Fitting a nanobody to the helical face of an LXG domain

A helical surface that mixes hydrocarbon with polar groups poses a double problem. A binder must cover the greasy side chains closely, while compensating any amide, hydroxyl or charge that it takes away from water. Here that surface belongs to the LXG domain of a WXG superfamily protein from Butyrivibrio, and the binder is a nanobody.

Target sequence: MISNELKGELQNEIKILYQNYEQEAIKAYMPLIKALTNAVLPYTATGGKEIQNIIQGIQNGVEAYKHTDIIGMADALATALININERQWKV

Starting nanobody: EVQLVESGGGLVQTGDSLRLSCAASGSGLEIIVMAWFRQAPGKQRELVARVSDDDSTLYADFAKVRFTISRDTAKQTVYLQMSSLRPEDTAVYYCAVIINFNLYWGQGTQVTVSS

The two are predicted to dock like this:
Amino acid sequence: MISNELKGELQNEIKILYQNYEQEAIKAYMPLIKALTNAVLPYTATGGKEIQNIIQGIQNGVEAYKHTDIIGMADALATALININERQWKV
Amino acid sequence: EVQLVESGGGLVQTGDSLRLSCAASGSGLEIIVMAWFRQAPGKQRELVARVSDDDSTLYADFAKVRFTISRDTAKQTVYLQMSSLRPEDTAVYYCAVIINFNLYWGQGTQVTVSS
Repeated sequence: MISNELKGELQNEIKILYQNYEQEAIKAYMPLIKALTNAVLPYTATGGKEIQNIIQGIQNGVEAYKHTDIIGMADALATALININERQWKV
Repeated sequence: EVQLVESGGGLVQTGDSLRLSCAASGSGLEIIVMAWFRQAPGKQRELVARVSDDDSTLYADFAKVRFTISRDTAKQTVYLQMSSLRPEDTAVYYCAVIINFNLYWGQGTQVTVSS
């Protein structure tokens, strides 16, 4: 189960990125990507479409970060968050 | 390129201890997370424990008391210390590592706990 705290952090980062608060958003981005990666790891063995999409979002976000692509960074997290909300979280 | 080498499995008795090791080979690796999973016969592979690059840990409920995950950063190695082993711990144990945000799996090592 992805925590409500992490979901809230994702929502806030997406908001800041779309509001073009670039300096604040860049500082928080990679720590959040790491947190998401750690939270998703337990579910990678059993997979599923939503988990694959979250992983793709993580990878896309890392790539966008390397290029300072602020919209791409926000889009990647938004995609991940959509799939987090659509997944029925099983053990 | 990147290879994971697991060791330490085997056949043991109920109540025994066992230590698993998994070393990541390669240089320039940004290791984000190192983890152990297990797969018992007829069951899906499940997380046992993981340790992040800031040393924070997460354990499955069955592992919280009896198992300890640790890492040696200089050796790029993760360990799983298993104590008070029970027959239900019988499984293939897999190392999993996230390097540069990519997931890598070891080949697995068998742990068999007899009653």

Residues are numbered sequentially along each chain, without an antibody numbering scheme. All structures and binding effects are computed estimates that only experiment could confirm.

In the starting model, the nanobody's CDR1 and CDR2 loops meet target K34, N38 and L41, and its framework covers target L41, P42, A45 and T46. CDR3 lies along the same stretch and reaches across to target I58, Q59 and V62. Each mutant is made from the running best, initially this starting design, and compared with it.

We begin with F101H in CDR3. The binder's phenylalanine nestles among target M30, I33, K34, T37, I58 and V62. For this mutant, predicted affinity shows a large loss. The histidine cannot be placed reliably, so its contacts are unknown. A smaller, more polar ring is probably a poor match for surroundings made mostly of hydrocarbon.

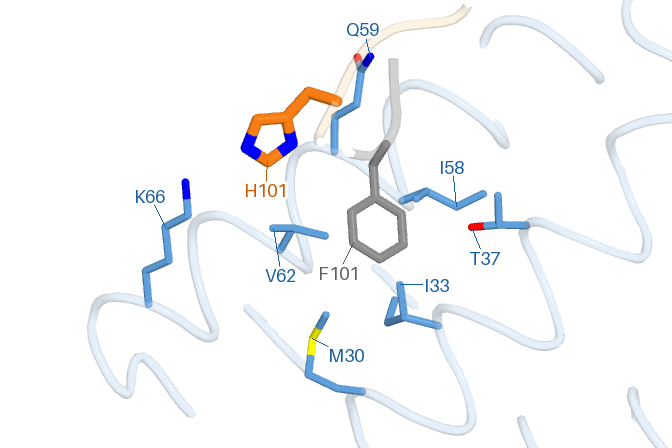
F101H is laid onto the earlier design's pose, with the old side chain gray, the new one orange, and target residues including M30, I33, I58 and V62 blue. The close-ups each come from a single predicted structure, whose polar contacts are dashed; the text counts only contacts that most of the models share.

L103N changes a CDR3 leucine that rests against target T44. The bottom line on L103N is much poorer predicted binding. No dependable arrangement of the complex emerges. Asparagine may give up the leucine's nonpolar contact while holding its amide too close to the backbone to find a partner.

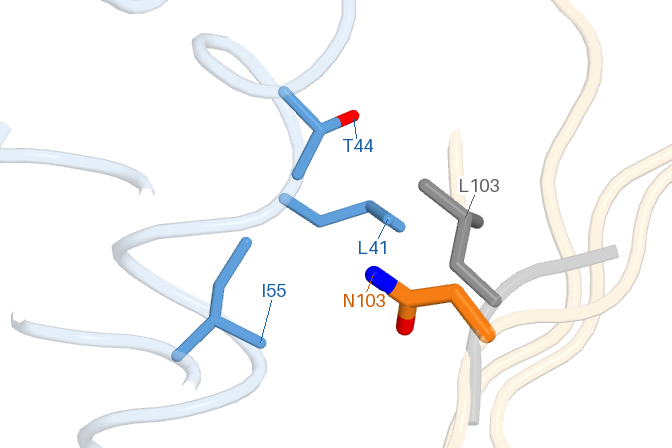
L103N is shown with target L41, T44 and I55.

I98L alters a CDR3 isoleucine that lies against target T37 and L41. This mutant's computed binding is far weaker than that of the running best, and its position on the target is uncertain. Since the two residues are isomers, shape is the likely issue. Isoleucine branches at the beta carbon, next to the backbone, whereas leucine branches one carbon farther out and puts its bulk elsewhere.

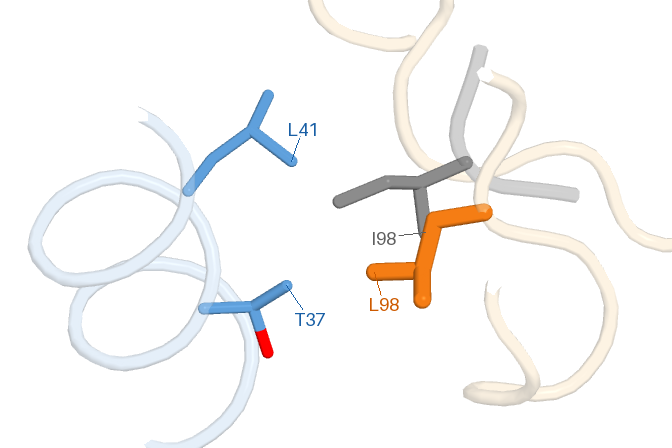
I98L is shown with target T37 and L41.

In CDR2, R50Y replaces an arginine that hydrogen bonds to target N38 and leans on both N38 and L41. Given R50Y, the nanobody is expected to bind much worse. The model offers no trustworthy contacts for the tyrosine, but a rigid ring plausibly cannot follow the path of arginine's long, flexible chain.

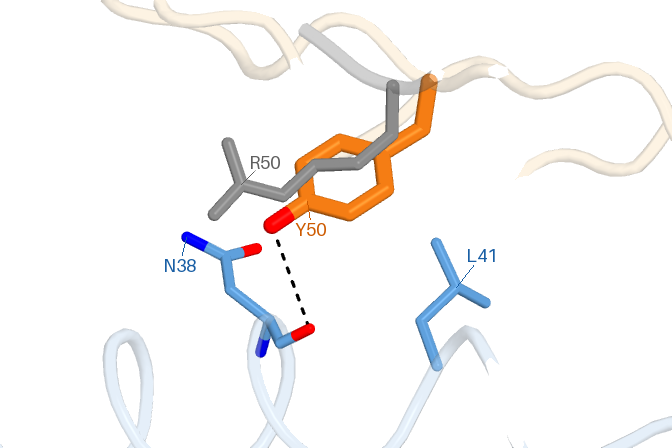
R50Y is shown with target N38 and L41.

D53N, also in CDR2, changes the aspartate that forms a salt bridge with target K34. The resulting complex is predicted to hold together far less tightly than the running best, and its geometry is unresolved. Asparagine keeps nearly the same shape without the charge, which suggests that attraction to the lysine matters.

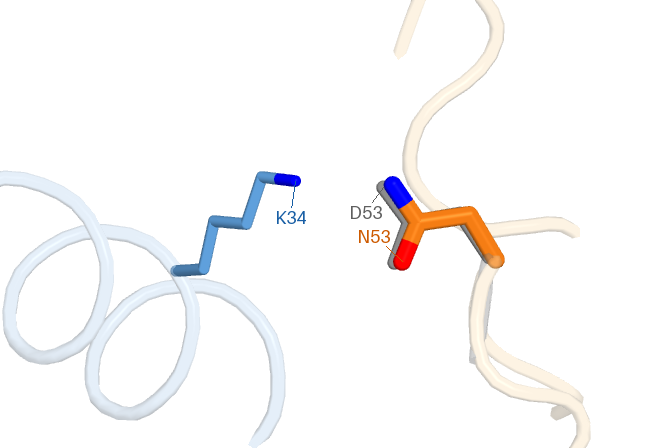
D53N is laid onto the earlier design's pose beside target K34.

N102V replaces a CDR3 asparagine that hydrogen bonds to target Q59. Here predicted affinity shows a gain, and N102V is carried forward into the running best. The valine only grazes Q59, and binder R50 loses its hydrogen bond to target N38 in this model, so these contacts do not explain the improvement. One possibility is that a compact, beta-branched residue steadies the loop.

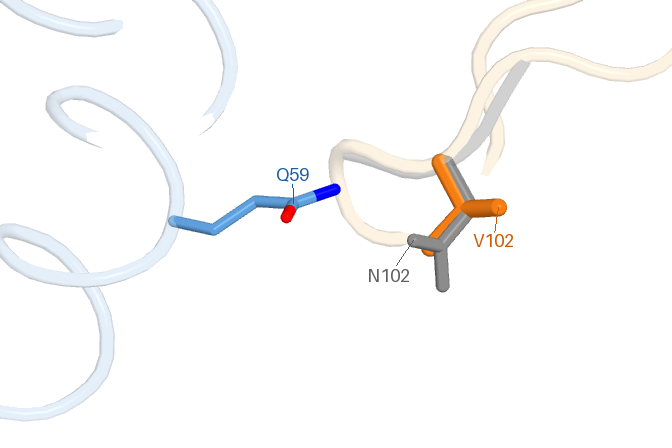
N102V is shown with target Q59.

F101K puts lysine in place of the CDR3 phenylalanine, which still sits among target M30, I33, K34, T37, I58 and V62 and now also makes a backbone hydrogen bond to Q59. The upshot is much poorer predicted binding. No credible binding geometry is found. Lysine lacks the ring's broad face, and burying its charge among nonpolar groups would probably be costly.

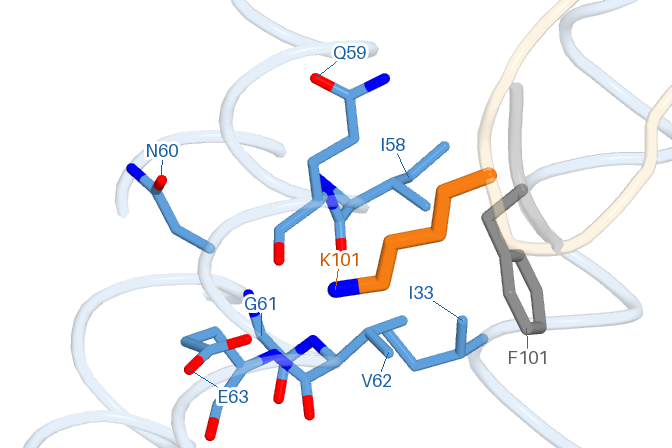
F101K is laid onto the earlier design's pose, with target residues including I33, I58, Q59 and V62.

L58I concerns the binder's own position 58, a CDR2 leucine that just brushes target P42. Binding of this mutant is computed to be far weaker than that of the running best. Its placement is uncertain, and so light a contact does not account for so large an effect. The leucine may help support neighbouring parts of the nanobody.

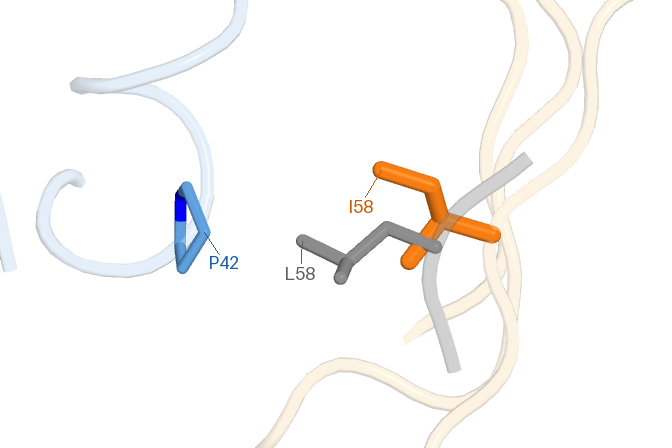
Binder mutation L58I is shown with target P42.

L103Q returns to the CDR3 leucine lying against target T44. With this mutation, the nanobody is expected to bind better, and L103Q joins N102V in the running best. Glutamine keeps the contact with T44 and adds a hydrogen bond to it. It is one methylene longer than asparagine, and that extra reach probably explains why two similar amides fare so differently.

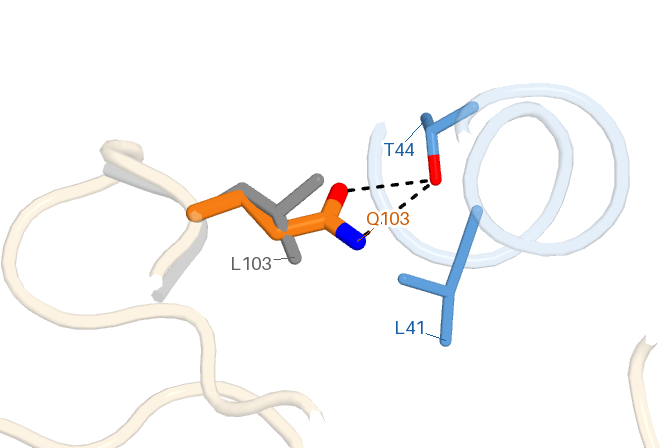
L103Q is shown with target L41 and T44.

F101L exchanges the CDR3 ring, lodged between target M30, I33, I58, V62 and their neighbours, for an aliphatic side chain. The modelled complex binds far less tightly than the running best, with no well-defined position for the leucine. Being hydrophobic is apparently insufficient here, and the size and flatness of phenylalanine seem to count as well.

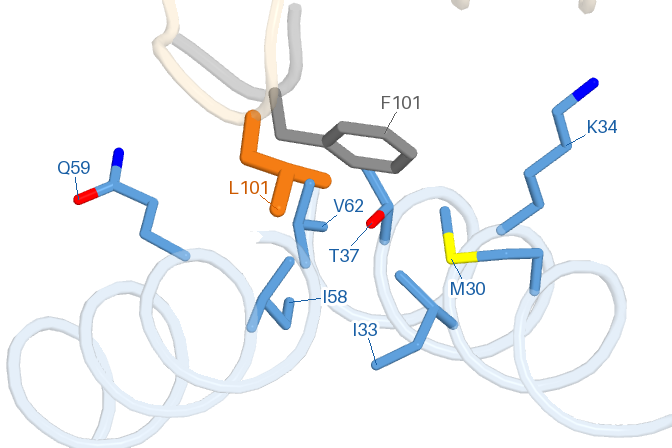
F101L is laid onto the earlier design's pose among target M30, I33, K34, T37, I58, Q59 and V62.

I98Y introduces an aromatic ring where the CDR3 isoleucine meets target T37 and L41. The result is a large loss of predicted affinity. The new contacts cannot be assigned with confidence. Like leucine, tyrosine lacks a beta branch and carries its bulk farther out, where it may crowd the target helix.

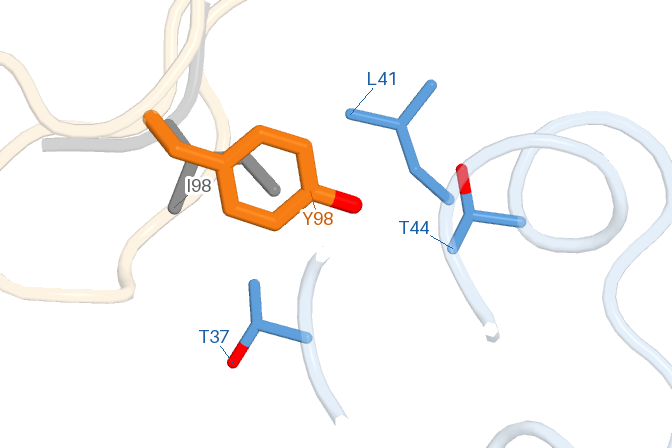
I98Y is shown with target T37, L41 and T44.

V102F enlarges the CDR3 valine that lightly touches target Q59. The verdict is poorer predicted binding, so valine stays. The phenylalanine does make fuller contact with Q59, a reminder that more contact need not mean a better design. Covering a polar amide with a ring may earn little, and any steadying of the loop by valine would be lost.

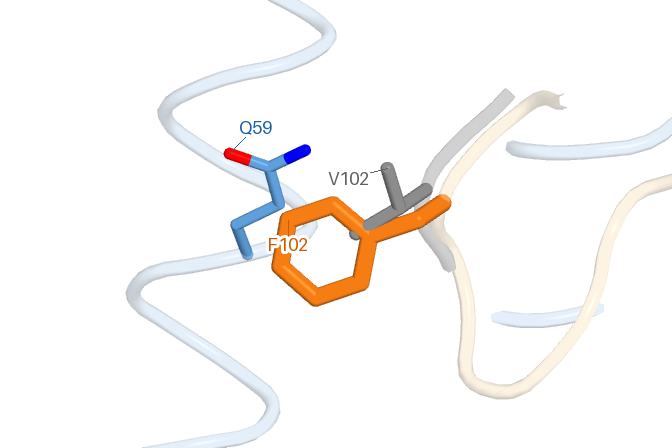
V102F is shown with target Q59.

R50V shortens the CDR2 arginine, which in the current model lies against target N38 and L41 and again hydrogen bonds to N38. This mutant's predicted binding is far weaker than that of the running best, and no reliable complex is obtained. Valine is probably too short to reach the same surface. Together with R50Y, this suggests a need for both length and flexibility, and perhaps for the charge.

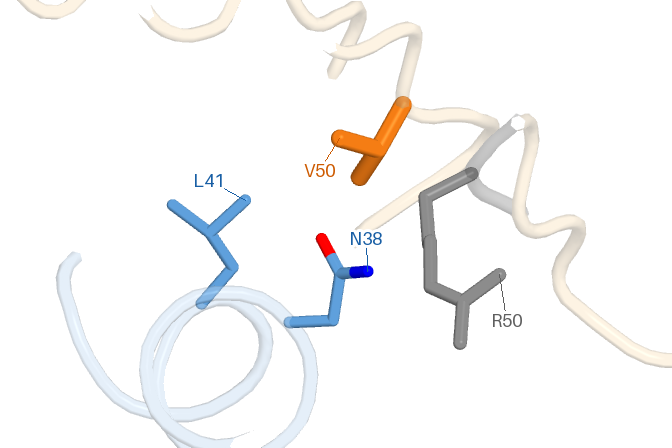
R50V is shown with target N38 and L41.

F101H is now made in the presence of N102V and L103Q. The phenylalanine being replaced touches target M30, I33, K34, T37, I58 and V62, with its backbone bonded to Q59. Given histidine, the nanobody is again expected to bind much worse. Its placement remains uncertain, and the altered neighbours apparently do not make up for a smaller, polar ring.

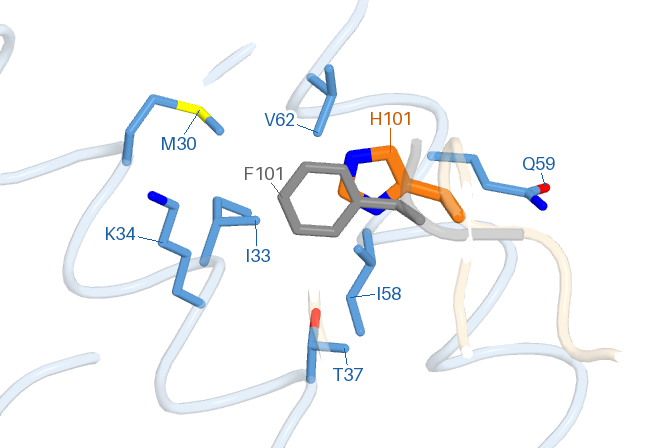
F101H is shown with target M30, I33, K34, T37, I58, Q59 and V62.

S52N changes a CDR2 serine that hydrogen bonds to target N38. This complex is predicted to bind less tightly than the running best. Asparagine still bonds to N38, but binder V33 and I98 both lose contact with target L41. The longer side chain may keep its hydrogen bond by nudging the nanobody away from nearby nonpolar surface.

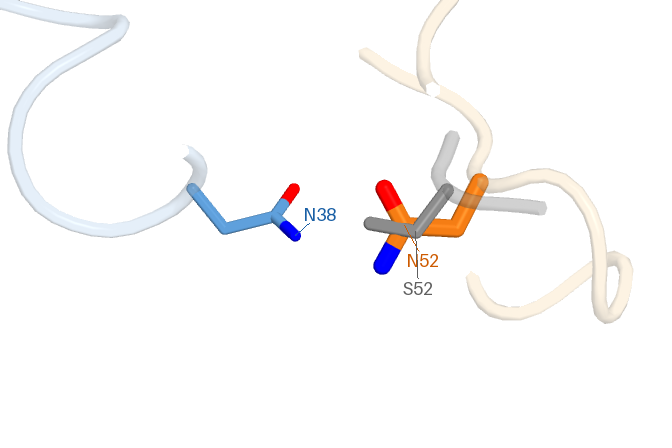
S52N is shown with target N38.

In CDR1, I32R replaces an isoleucine that rests on target K34. Predicted affinity falls steeply, and the model cannot settle where the arginine goes. Isoleucine can lie along the hydrocarbon stem of a lysine, whereas arginine brings a positive charge that K34 would likely repel.

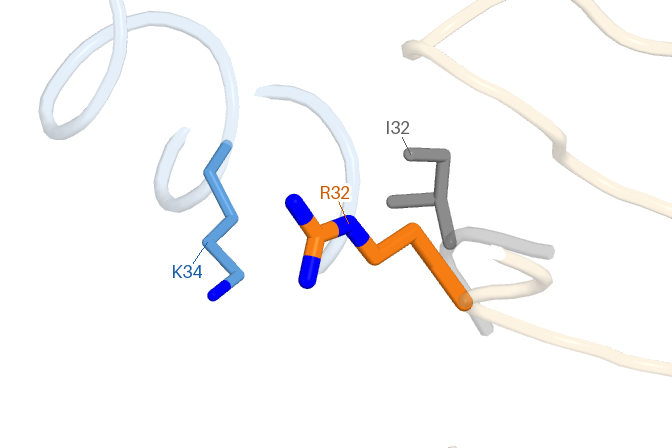
I32R is shown with target K34.

I98V removes one carbon from the CDR3 isoleucine that contacts target T37 and L41. The bottom line is improved predicted binding, and I98V is kept. Valine holds on to T37 but gives up L41. Elsewhere, binder E30 gains a salt bridge with target K34, binder I32 reaches target T37, and binder V33 meets target N38. Trimming the side chain while preserving its beta branch may let CDR1 settle closer to the helix.

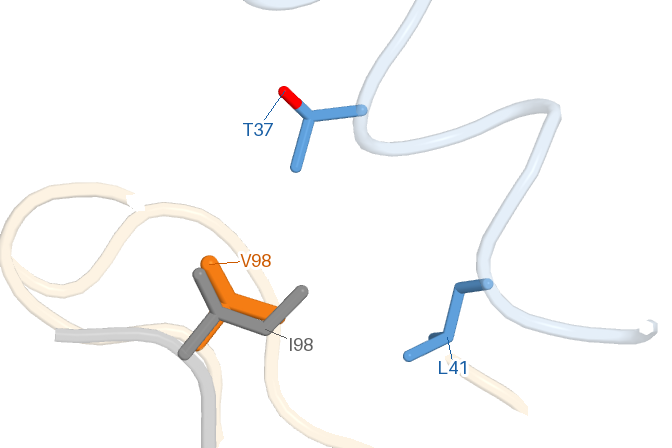
I98V is shown with target T37 and L41.

The best design overall combines I98V, N102V and L103Q, all in CDR3. It is predicted to bind far better than the starting nanobody, although confidence in its modelled interface is only moderate.

Final nanobody: EVQLVESGGGLVQTGDSLRLSCAASGSGLEIIVMAWFRQAPGKQRELVARVSDDDSTLYADFAKVRFTISRDTAKQTVYLQMSSLRPEDTAVYYCAVVINFVQYWGQGTQVTVSS

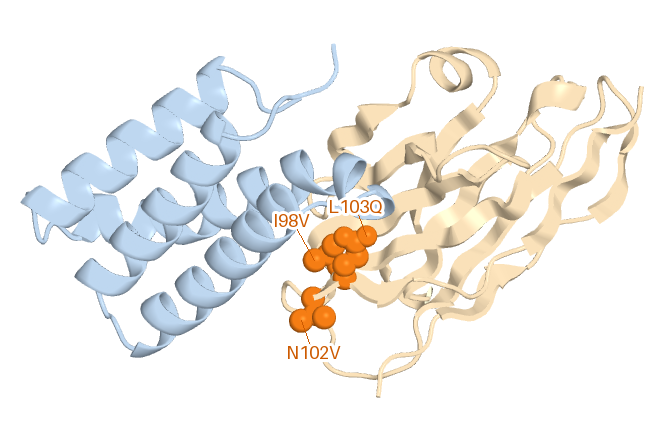
The whole final complex is shown with the target pale blue, the binder pale orange, and the side chains changed by I98V, N102V and L103Q as orange spheres.

What, then, does this target want from a binder? The predictions favor a large, nonpolar aromatic ring at binder position 101, set among target M30, I33, I58 and V62, where histidine, lysine and leucine all fall far short of phenylalanine. Around it, they favor compact, beta-branched valines at 98 and 102, and at 103 a glutamine long enough to hydrogen bond to target T44.

Near target K34, the favored design supplies negative charges from E30 and D53 and a nonpolar contact from I32. It keeps the small S52 as a hydrogen bond partner for target N38, and the long R50 against target L41, although the arginine's own bond to N38 is absent from the final model. Binder L58 is also preferred over isoleucine, for reasons the contacts leave open. Framework residues F37, Q44, R45, L47 and W105 cover the target between L41 and T46, but their preferences are untested.

The predictions argue against neutralizing binder D53, placing a positive charge at 32, using a short amide at 103, exchanging R50 for a ring or a short side chain, and adding bulk at 52, 98 or 102. On this surface they appear to favor side chains sized so that their neighbours can also reach the target.